A tyrosine in a loop of the target, a YopX protein domain-containing protein from Lachnospiraceae, offers a broad aromatic face to an antibody Fv. The site around it mixes hydrophobic strand residues with acidic and basic side chains. No assay stands behind what follows: all structures and effects on binding are computed.

Target: MRIRGFNEKKQEWVIIEITDGGAMVGLENWYDIASCSVGVSTEKADMRGKEVFQGDIILSYSTDIEMEIKYGCYQSYCPEDKCVMNNIGFYAVGETLKDMPIGPLDEYAIVIANTYGK

Starting design: VH: QVQLVQSGAEVKKPGSSVKVSCKASGGSLKRVYYSWVRQAPGQGLEWMGGIDPILGTANYAQKFQGRVTITADESTSTAYMELSSLRSEDTAVYYCARSNIIDALSGSPRLLGPKIWGQGTTVTVSS VL: QSALTQPASVSASPGQSITISCTGTSSVDLEDEEVSWYQQHPGKAPKLLIFDDNLRASGVSHRFSGSKSGNTASLTISGLQAEDEADYYCASSDDSGIVVFGTGTKVTVL

Predicted starting complex, target first:
Amino acid sequence: MRIRGFNEKKQEWVIIEITDGGAMVGLENWYDIASCSVGVSTEKADMRGKEVFQGDIILSYSTDIEMEIKYGCYQSYCPEDKCVMNNIGFYAVGETLKDMPIGPLDEYAIVIANTYGK
Amino acid sequence: QVQLVQSGAEVKKPGSSVKVSCKASGGSLKRVYYSWVRQAPGQGLEWMGGIDPILGTANYAQKFQGRVTITADESTSTAYMELSSLRSEDTAVYYCARSNIIDALSGSPRLLGPKIWGQGTTVTVSS
Amino acid sequence: QSALTQPASVSASPGQSITISCTGTSSVDLEDEEVSWYQQHPGKAPKLLIFDDNLRASGVSHRFSGSKSGNTASLTISGLQAEDEADYYCASSDDSGIVVFGTGTKVTVL
């Protein structure tokens, strides 16, 4: 699991990683982190190979719609039935769009910004 | 889906001017770039210039510098191209096209190539 | 500004692969530029196939692939089909807002 945060003093992004064995890598760099910048990696890449994190704003290149990548509880609709499903995980939010699962980000997404602005 | 709709065909006399419009419908207008590209009969694509509506400054191909004026109205999502001092060799189909500008917040903004194309506007210059 | 150099025509039989080259000019080094590729059928507007050197636009067949090495970009069409008969253009885009198109390549399916 990979987590990013922005170091306000150094003006740079820092990543910590929790390995399969539970070890934390990169903690020595995790200081002066803006709490509102913190995001968990989707462990997926966009079309250009850029790792995508919670709080990223992506452009869907197929639809020209901008969406925010979030993590949490979201509802999805099964069109086959009128079944609304409760899900926990990464999802995308766009203006005038229902929340949706992120899917294969490397097939359609380009990271263009993030909610922190750095 | 975003569409670019251009103004209709024009027939002009030599020495006059033409102004072609290009209206975007649907989608977001965040960091985009409008290009004007012409194609004479039987010829290739020729870039004339482009504009970032947010910055408001236009870029022009050297060949057209001084004859072409490109503007944008971000409130109506419309770009314009005006070509003056028309000659018979300006007879062509004029396309508008829209590109995305990416990585603006990373400090290294990049212009991607024209992506969405208008239907084209035929301009005929004859005496 | 000179156009990017492409071969005037390329032809092959259905099912074969072709490669179209695109070479920069004295003022445009493709190593430093974004390269895109377009397909144009007669009477139609160009259609984006490849952007950012090697990324396929939405809905574009995996038979189309792009690459770039130094000052030369290439478009490869594998499994050539009749509907691939069209004109093909490369274009370069720089971060100052200048775009340059290639001379164009007519692809003929024999």

Numbering is sequential along each chain. Binder residues are marked VH or VL, and unmarked residues are the target's. At the start, that tyrosine, Tyr61, touches VH Leu112, VH Lys115, VL Leu48 and VL Phe51. Each variant is made from, and compared with, the best design so far.

Is VH Asp103Glu with VL Phe51Leu bad news for binding? Prediction: yes, binding suffers badly. VH Asp103, in CDR-H3, forms a salt bridge with Arg48, while the framework residue VL Phe51 lies against Met47, Tyr61 and Ile110. The variant lengthens the acid and removes the ring, but it has no reliable modelled placement, so neither mutation can be singled out. Both are dropped.

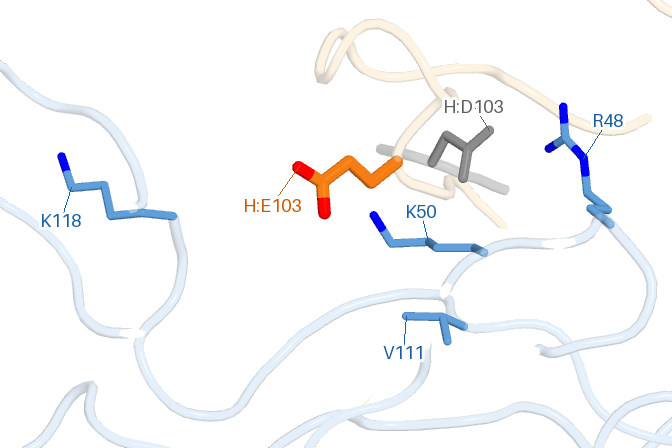
VH Asp103Glu beside Arg48, Lys50, Val111 and Lys118, with the old side chain gray, the new one orange and target residues blue. Each close-up shows one of several predicted models, with close polar atoms joined by dashes; the text goes by what most predictions agree on, which may be fewer bonds.

Is the VL Leu55Ala variant worse at binding the target? Prediction: yes, far worse. The leucine, in CDR-L2, rests on Met47, and with alanine no dependable complex emerges. A methyl group probably cannot supply the same hydrophobic contact. The leucine stays.

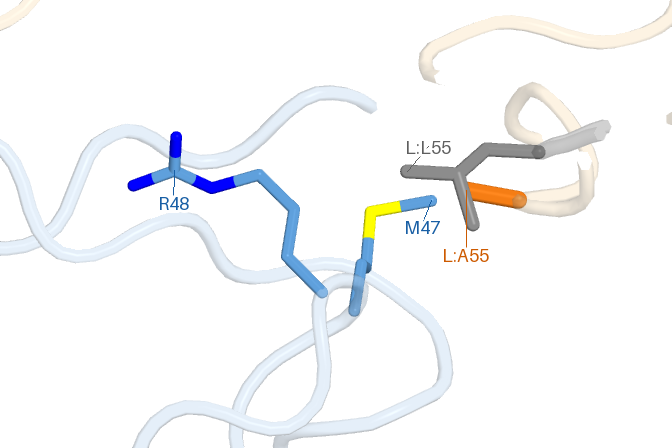
VL Leu55Ala with Met47 and Arg48.

What would you expect from VH Lys30Arg? Prediction: stronger binding, probably. The lysine, in CDR-H1, leans on Glu66. Arginine keeps that contact and the positive charge, and adds a hydrogen bond involving the backbone to the same glutamate, which may explain the gain. This becomes the best design so far.

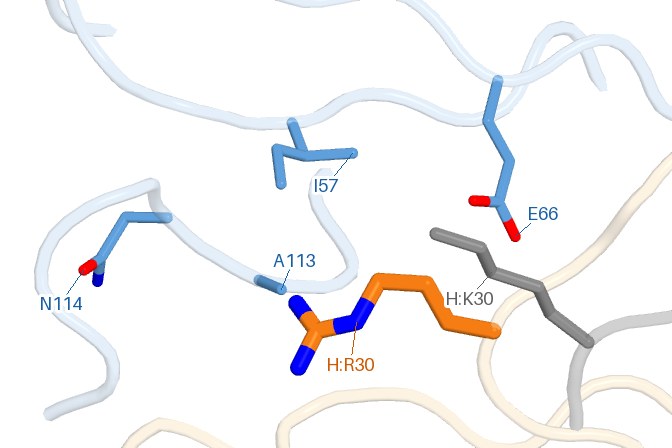
VH Lys30Arg with Ile57, Glu66, Ala113 and Asn114.

Might VH Asp103Glu with VH Arg110Tyr bind more poorly? Prediction: no, it should bind better. In the current model VH Asp103 only grazes Val111 and Ile112, whereas glutamate makes a backbone-to-backbone hydrogen bond with Ile112 and touches Ala113. VH Arg110 holds a positive charge near Arg48, and tyrosine replaces that likely repulsion with packing. VL Asp52 and VL Leu55 also reach Arg48, though VH Asn100 loses its hydrogen bond to Asp64. The mutations share the credit, and both are kept.

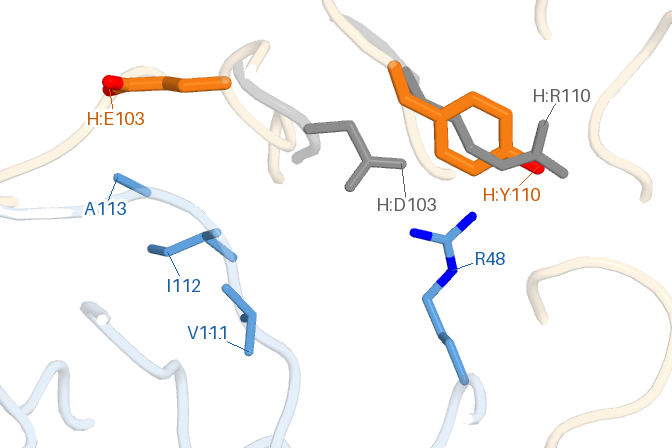
VH Asp103Glu and VH Arg110Tyr with Arg48, Val111, Ile112 and Ala113.

What is the net effect of VH Leu105Glu with VL Phe51Val? Prediction: a net loss in binding. In CDR-H3, glutamate exchanges the leucine's contact with Lys118 for salt bridges to Arg4 and Lys50 and packing on Trp13. Valine holds Tyr61 but gives up Met47 and Ile110. VH Val2 also leaves Asp64, and VL Asp52 leaves Arg48. The new charge pairs apparently fail to offset the losses, and the pair is discarded.

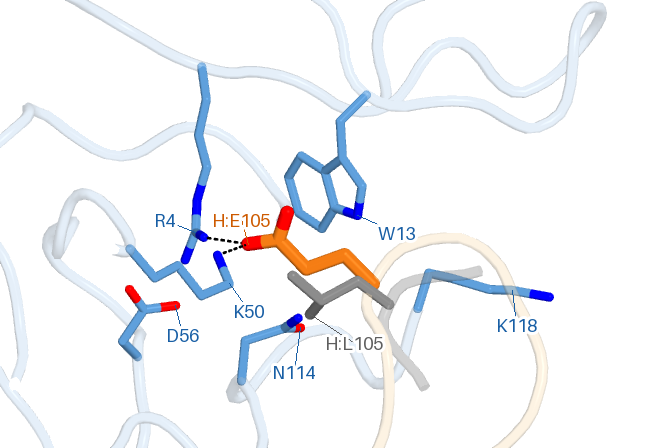
VH Leu105Glu with Arg4, Trp13, Lys50 and Lys118.

What binding outcome should we report for VH Ser28Val? Prediction: likely comparable. This CDR-H1 serine only brushes Glu66, and valine is just as marginal beside Glu66 and Glu95. VH Leu105 loses touch with Lys118, at no evident cost. The serine remains.

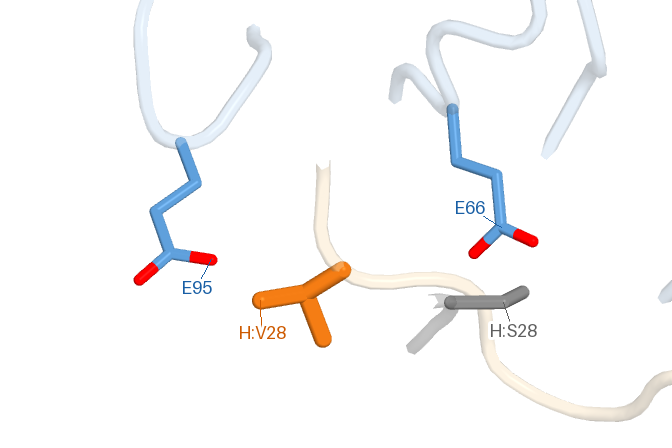
VH Ser28Val with Glu66 and Glu95.

Does VH Ser106Asp with VL Ser58Thr spell trouble for binding? Prediction: yes, serious trouble. VH Ser106, in CDR-H3, has no lasting target contact, while VL Ser58, in CDR-L2, sits against Ser62. The variant cannot be placed with confidence, leaving it unclear whether the added charge or the added methyl group matters. Neither is kept.

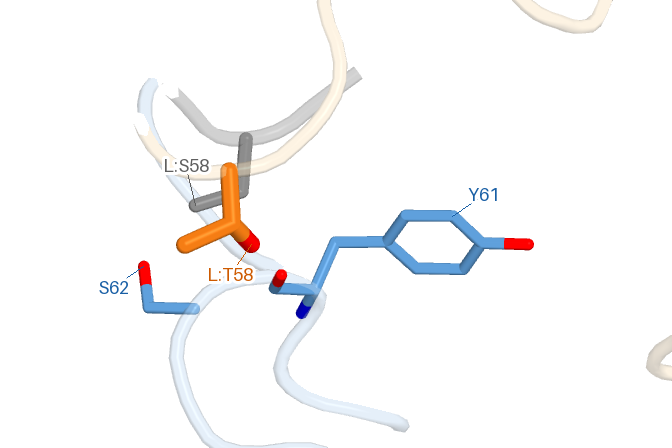
VL Ser58Thr with Tyr61 and Ser62.

Is the variant with VH Leu55Ser and VH Leu105Asp a worse binder? Prediction: no, it is better. VH position 55, in CDR-H2, makes no consistent contact with either side chain. At VH 105, aspartate trades packing on Lys118 for a salt bridge with Lys50. An acid suits this basic patch and is the likelier contributor, although it is not tested alone. Both mutations carry forward.

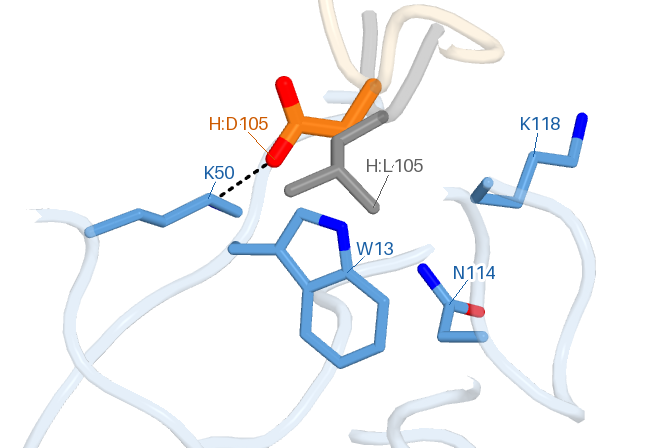
VH Leu105Asp with Trp13, Lys50, Asn114 and Lys118.

What would you expect if we applied VH Leu29Arg and VH Leu112Gly? Prediction: much weaker binding, likely. In CDR-H1, the leucine scarcely reaches Glu66, and arginine only skims Glu66 and Glu95. Glycine removes the packing of VH Leu112 on Tyr61. VH Ile102 also loses Arg48 and Ile110, and VH Lys115 loses its hydrogen bond to the Tyr61 backbone. These losses suggest that a flexible glycine unsettles CDR-H3, though the arginine may contribute. Both leucines stay.

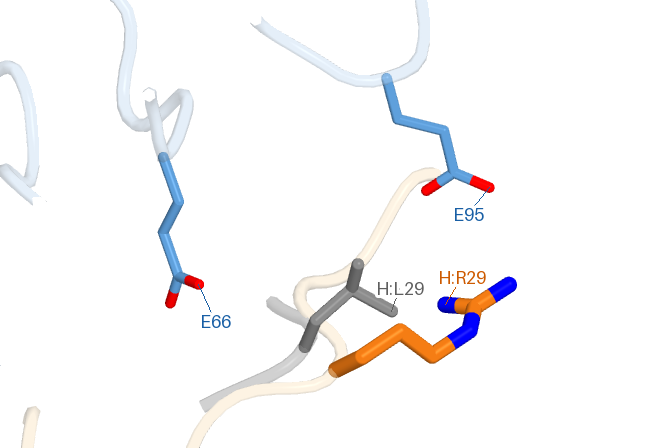
VH Leu29Arg with Glu66 and Glu95.

Might VH Ser28Arg with VL Phe51Val weaken binding? Prediction: no, binding should be similar. Arginine, like serine, hardly meets Glu66, and valine again retains only Tyr61. VH Gln1 leaves Thr63, but Asp64 gains packing from VH Leu29, a salt bridge from VH Arg98 and a hydrogen bond from VH Asn100. These gains may compensate, so the ring is not indispensable in every setting. The best design so far is unchanged.

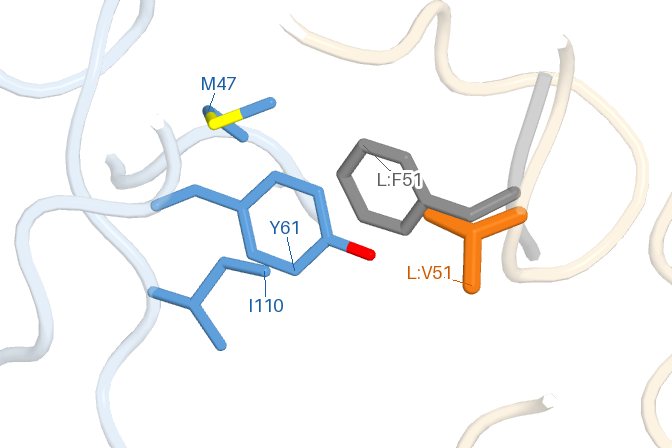
VL Phe51Val with Met47, Tyr61 and Ile110.

Where does binding end up with VH Arg30Leu and VL Ser58Ala? Prediction: at a net loss. VH Arg30 now touches Ile57 and Ala113 besides hydrogen bonding to Glu66. Leucine packs against Ile57, Glu66 and Ile112 without that bond. Alanine preserves the Ser62 contact, but VH Lys115 loses its bond to the Tyr61 backbone. Hydrophobic packing seems a poor substitute for these polar interactions, and neither mutation is adopted.

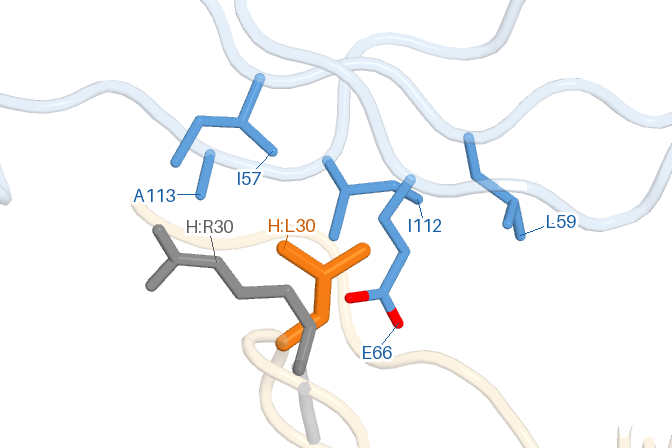
VH Arg30Leu with Ile57, Leu59, Glu66, Ile112 and Ala113.

What is the outlook for VL Leu55His with VL Ser58Arg? Prediction: binding is likely to be greatly impaired. Histidine keeps the leucine's Met47 contact and hydrogen bonds to that residue's backbone, but loses Arg48. Arginine stays on Ser62 and adds a salt bridge to Asp64. Elsewhere, VH Asp105 gains Trp13 and VH Gln1 loses Thr63. These contacts do not explain so large a drop. Both mutations are set aside.

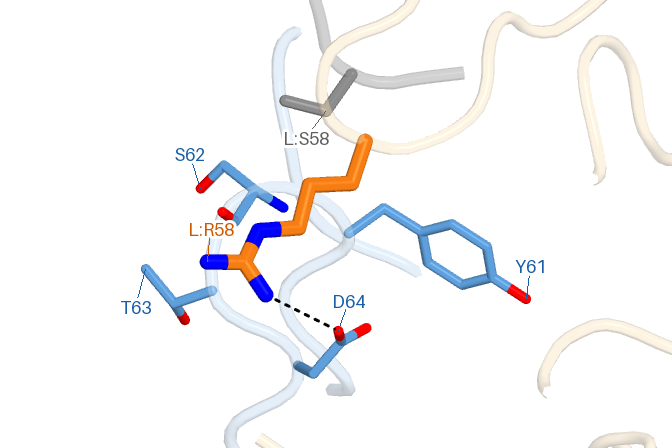
VL Ser58Arg with Tyr61, Ser62, Thr63 and Asp64.

Is VH Tyr34Phe with VH Pro109Tyr bad news for binding? Prediction: no, good news, as binding rises. Neither position, in CDR-H1 and CDR-H3 respectively, has a stable target contact before or after. Yet VH Arg30 swaps its hydrogen bond to Glu66 for a salt bridge, and VH Arg31 pairs with Glu66 and packs on Ile112, while VH Gln1 leaves Thr63. The effect is presumably indirect, perhaps through loop shape, and cannot be assigned to either mutation. Both are kept.

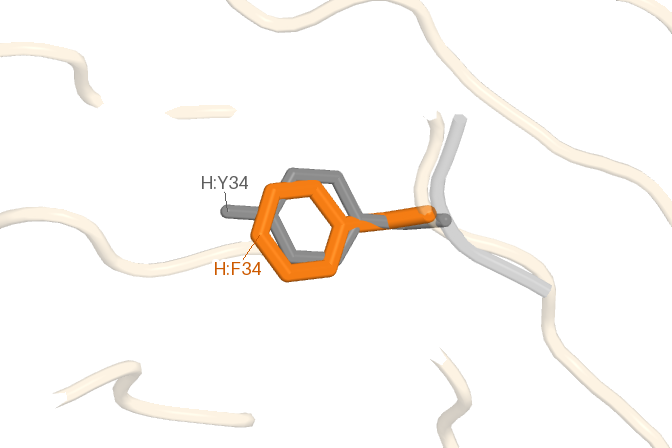
VH Tyr34Phe, with no target residue near enough to be drawn.

Is the variant with VH Arg31Ile and VL Phe51Leu worse at binding? Prediction: yes, far worse. VH Arg31 pairs with Glu66 and lies on Ile112 and Ala113, while VL Phe51 spans Met47, Tyr61 and Ile110. The variant yields no trustworthy complex. Isoleucine cannot form the salt bridge, but VL Phe51Leu also appeared in an earlier variant that could not be placed, so either may be responsible. Both are dropped.

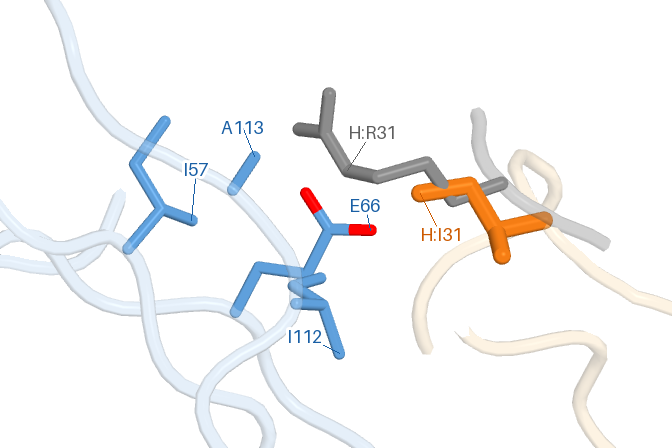
VH Arg31Ile with Ile57, Glu66, Ile112 and Ala113.

The best design overall therefore combines Lys30Arg, Tyr34Phe, Leu55Ser, Asp103Glu, Leu105Asp, Pro109Tyr and Arg110Tyr, all in VH. It has a confidently modelled interface and is predicted to bind far better than the start.

Final design: VH: QVQLVQSGAEVKKPGSSVKVSCKASGGSLRRVYFSWVRQAPGQGLEWMGGIDPISGTANYAQKFQGRVTITADESTSTAYMELSSLRSEDTAVYYCARSNIIEADSGSYYLLGPKIWGQGTTVTVSS VL: QSALTQPASVSASPGQSITISCTGTSSVDLEDEEVSWYQQHPGKAPKLLIFDDNLRASGVSHRFSGSKSGNTASLTISGLQAEDEADYYCASSDDSGIVVFGTGTKVTVL

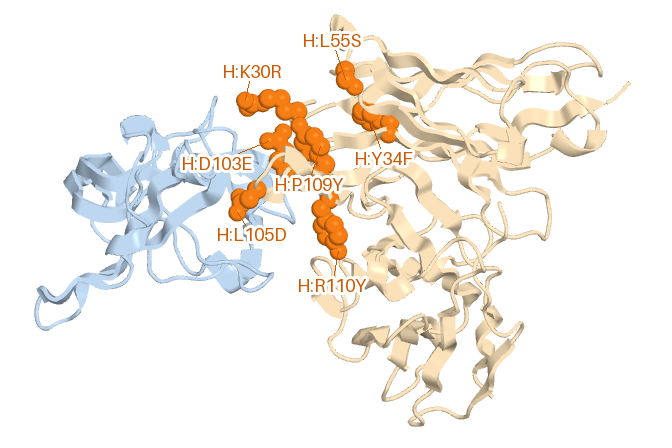
The whole final complex, with the target pale blue, the binder pale orange and side chains that differ from the start as orange spheres.

So what does this target want? The predictions favor positive charges facing its acids: VH Arg30 at Glu66 and Glu95, VH Arg31 at Glu66, and VH Arg98 and VH Lys115 at Asp64, supported by a hydrogen bond from VH Asn100. Its basic residues suit acidic or neutral partners, with VH Asp105 at Lys50, and VL Asp52 and VH Tyr110 at Arg48. The models also favor hydrophobic packing, from VH Ile102 on Ile110 and Ile112, VL Phe51 on Met47, Tyr61 and Ile110, and VL Leu55 beside Arg48. VH Glu103 holds the Ile112 strand through its backbone.

The predictions argue against shrinking VL Leu55 to alanine. With less certainty, because the mutations came in pairs, they discourage a positive charge at VH 110, glycine at VH 112, leucine at VL 51, hydrophobic replacements for VH Arg30 or VH Arg31, and changes to VL Ser58. They favor charge pairs that leave the surrounding packing intact.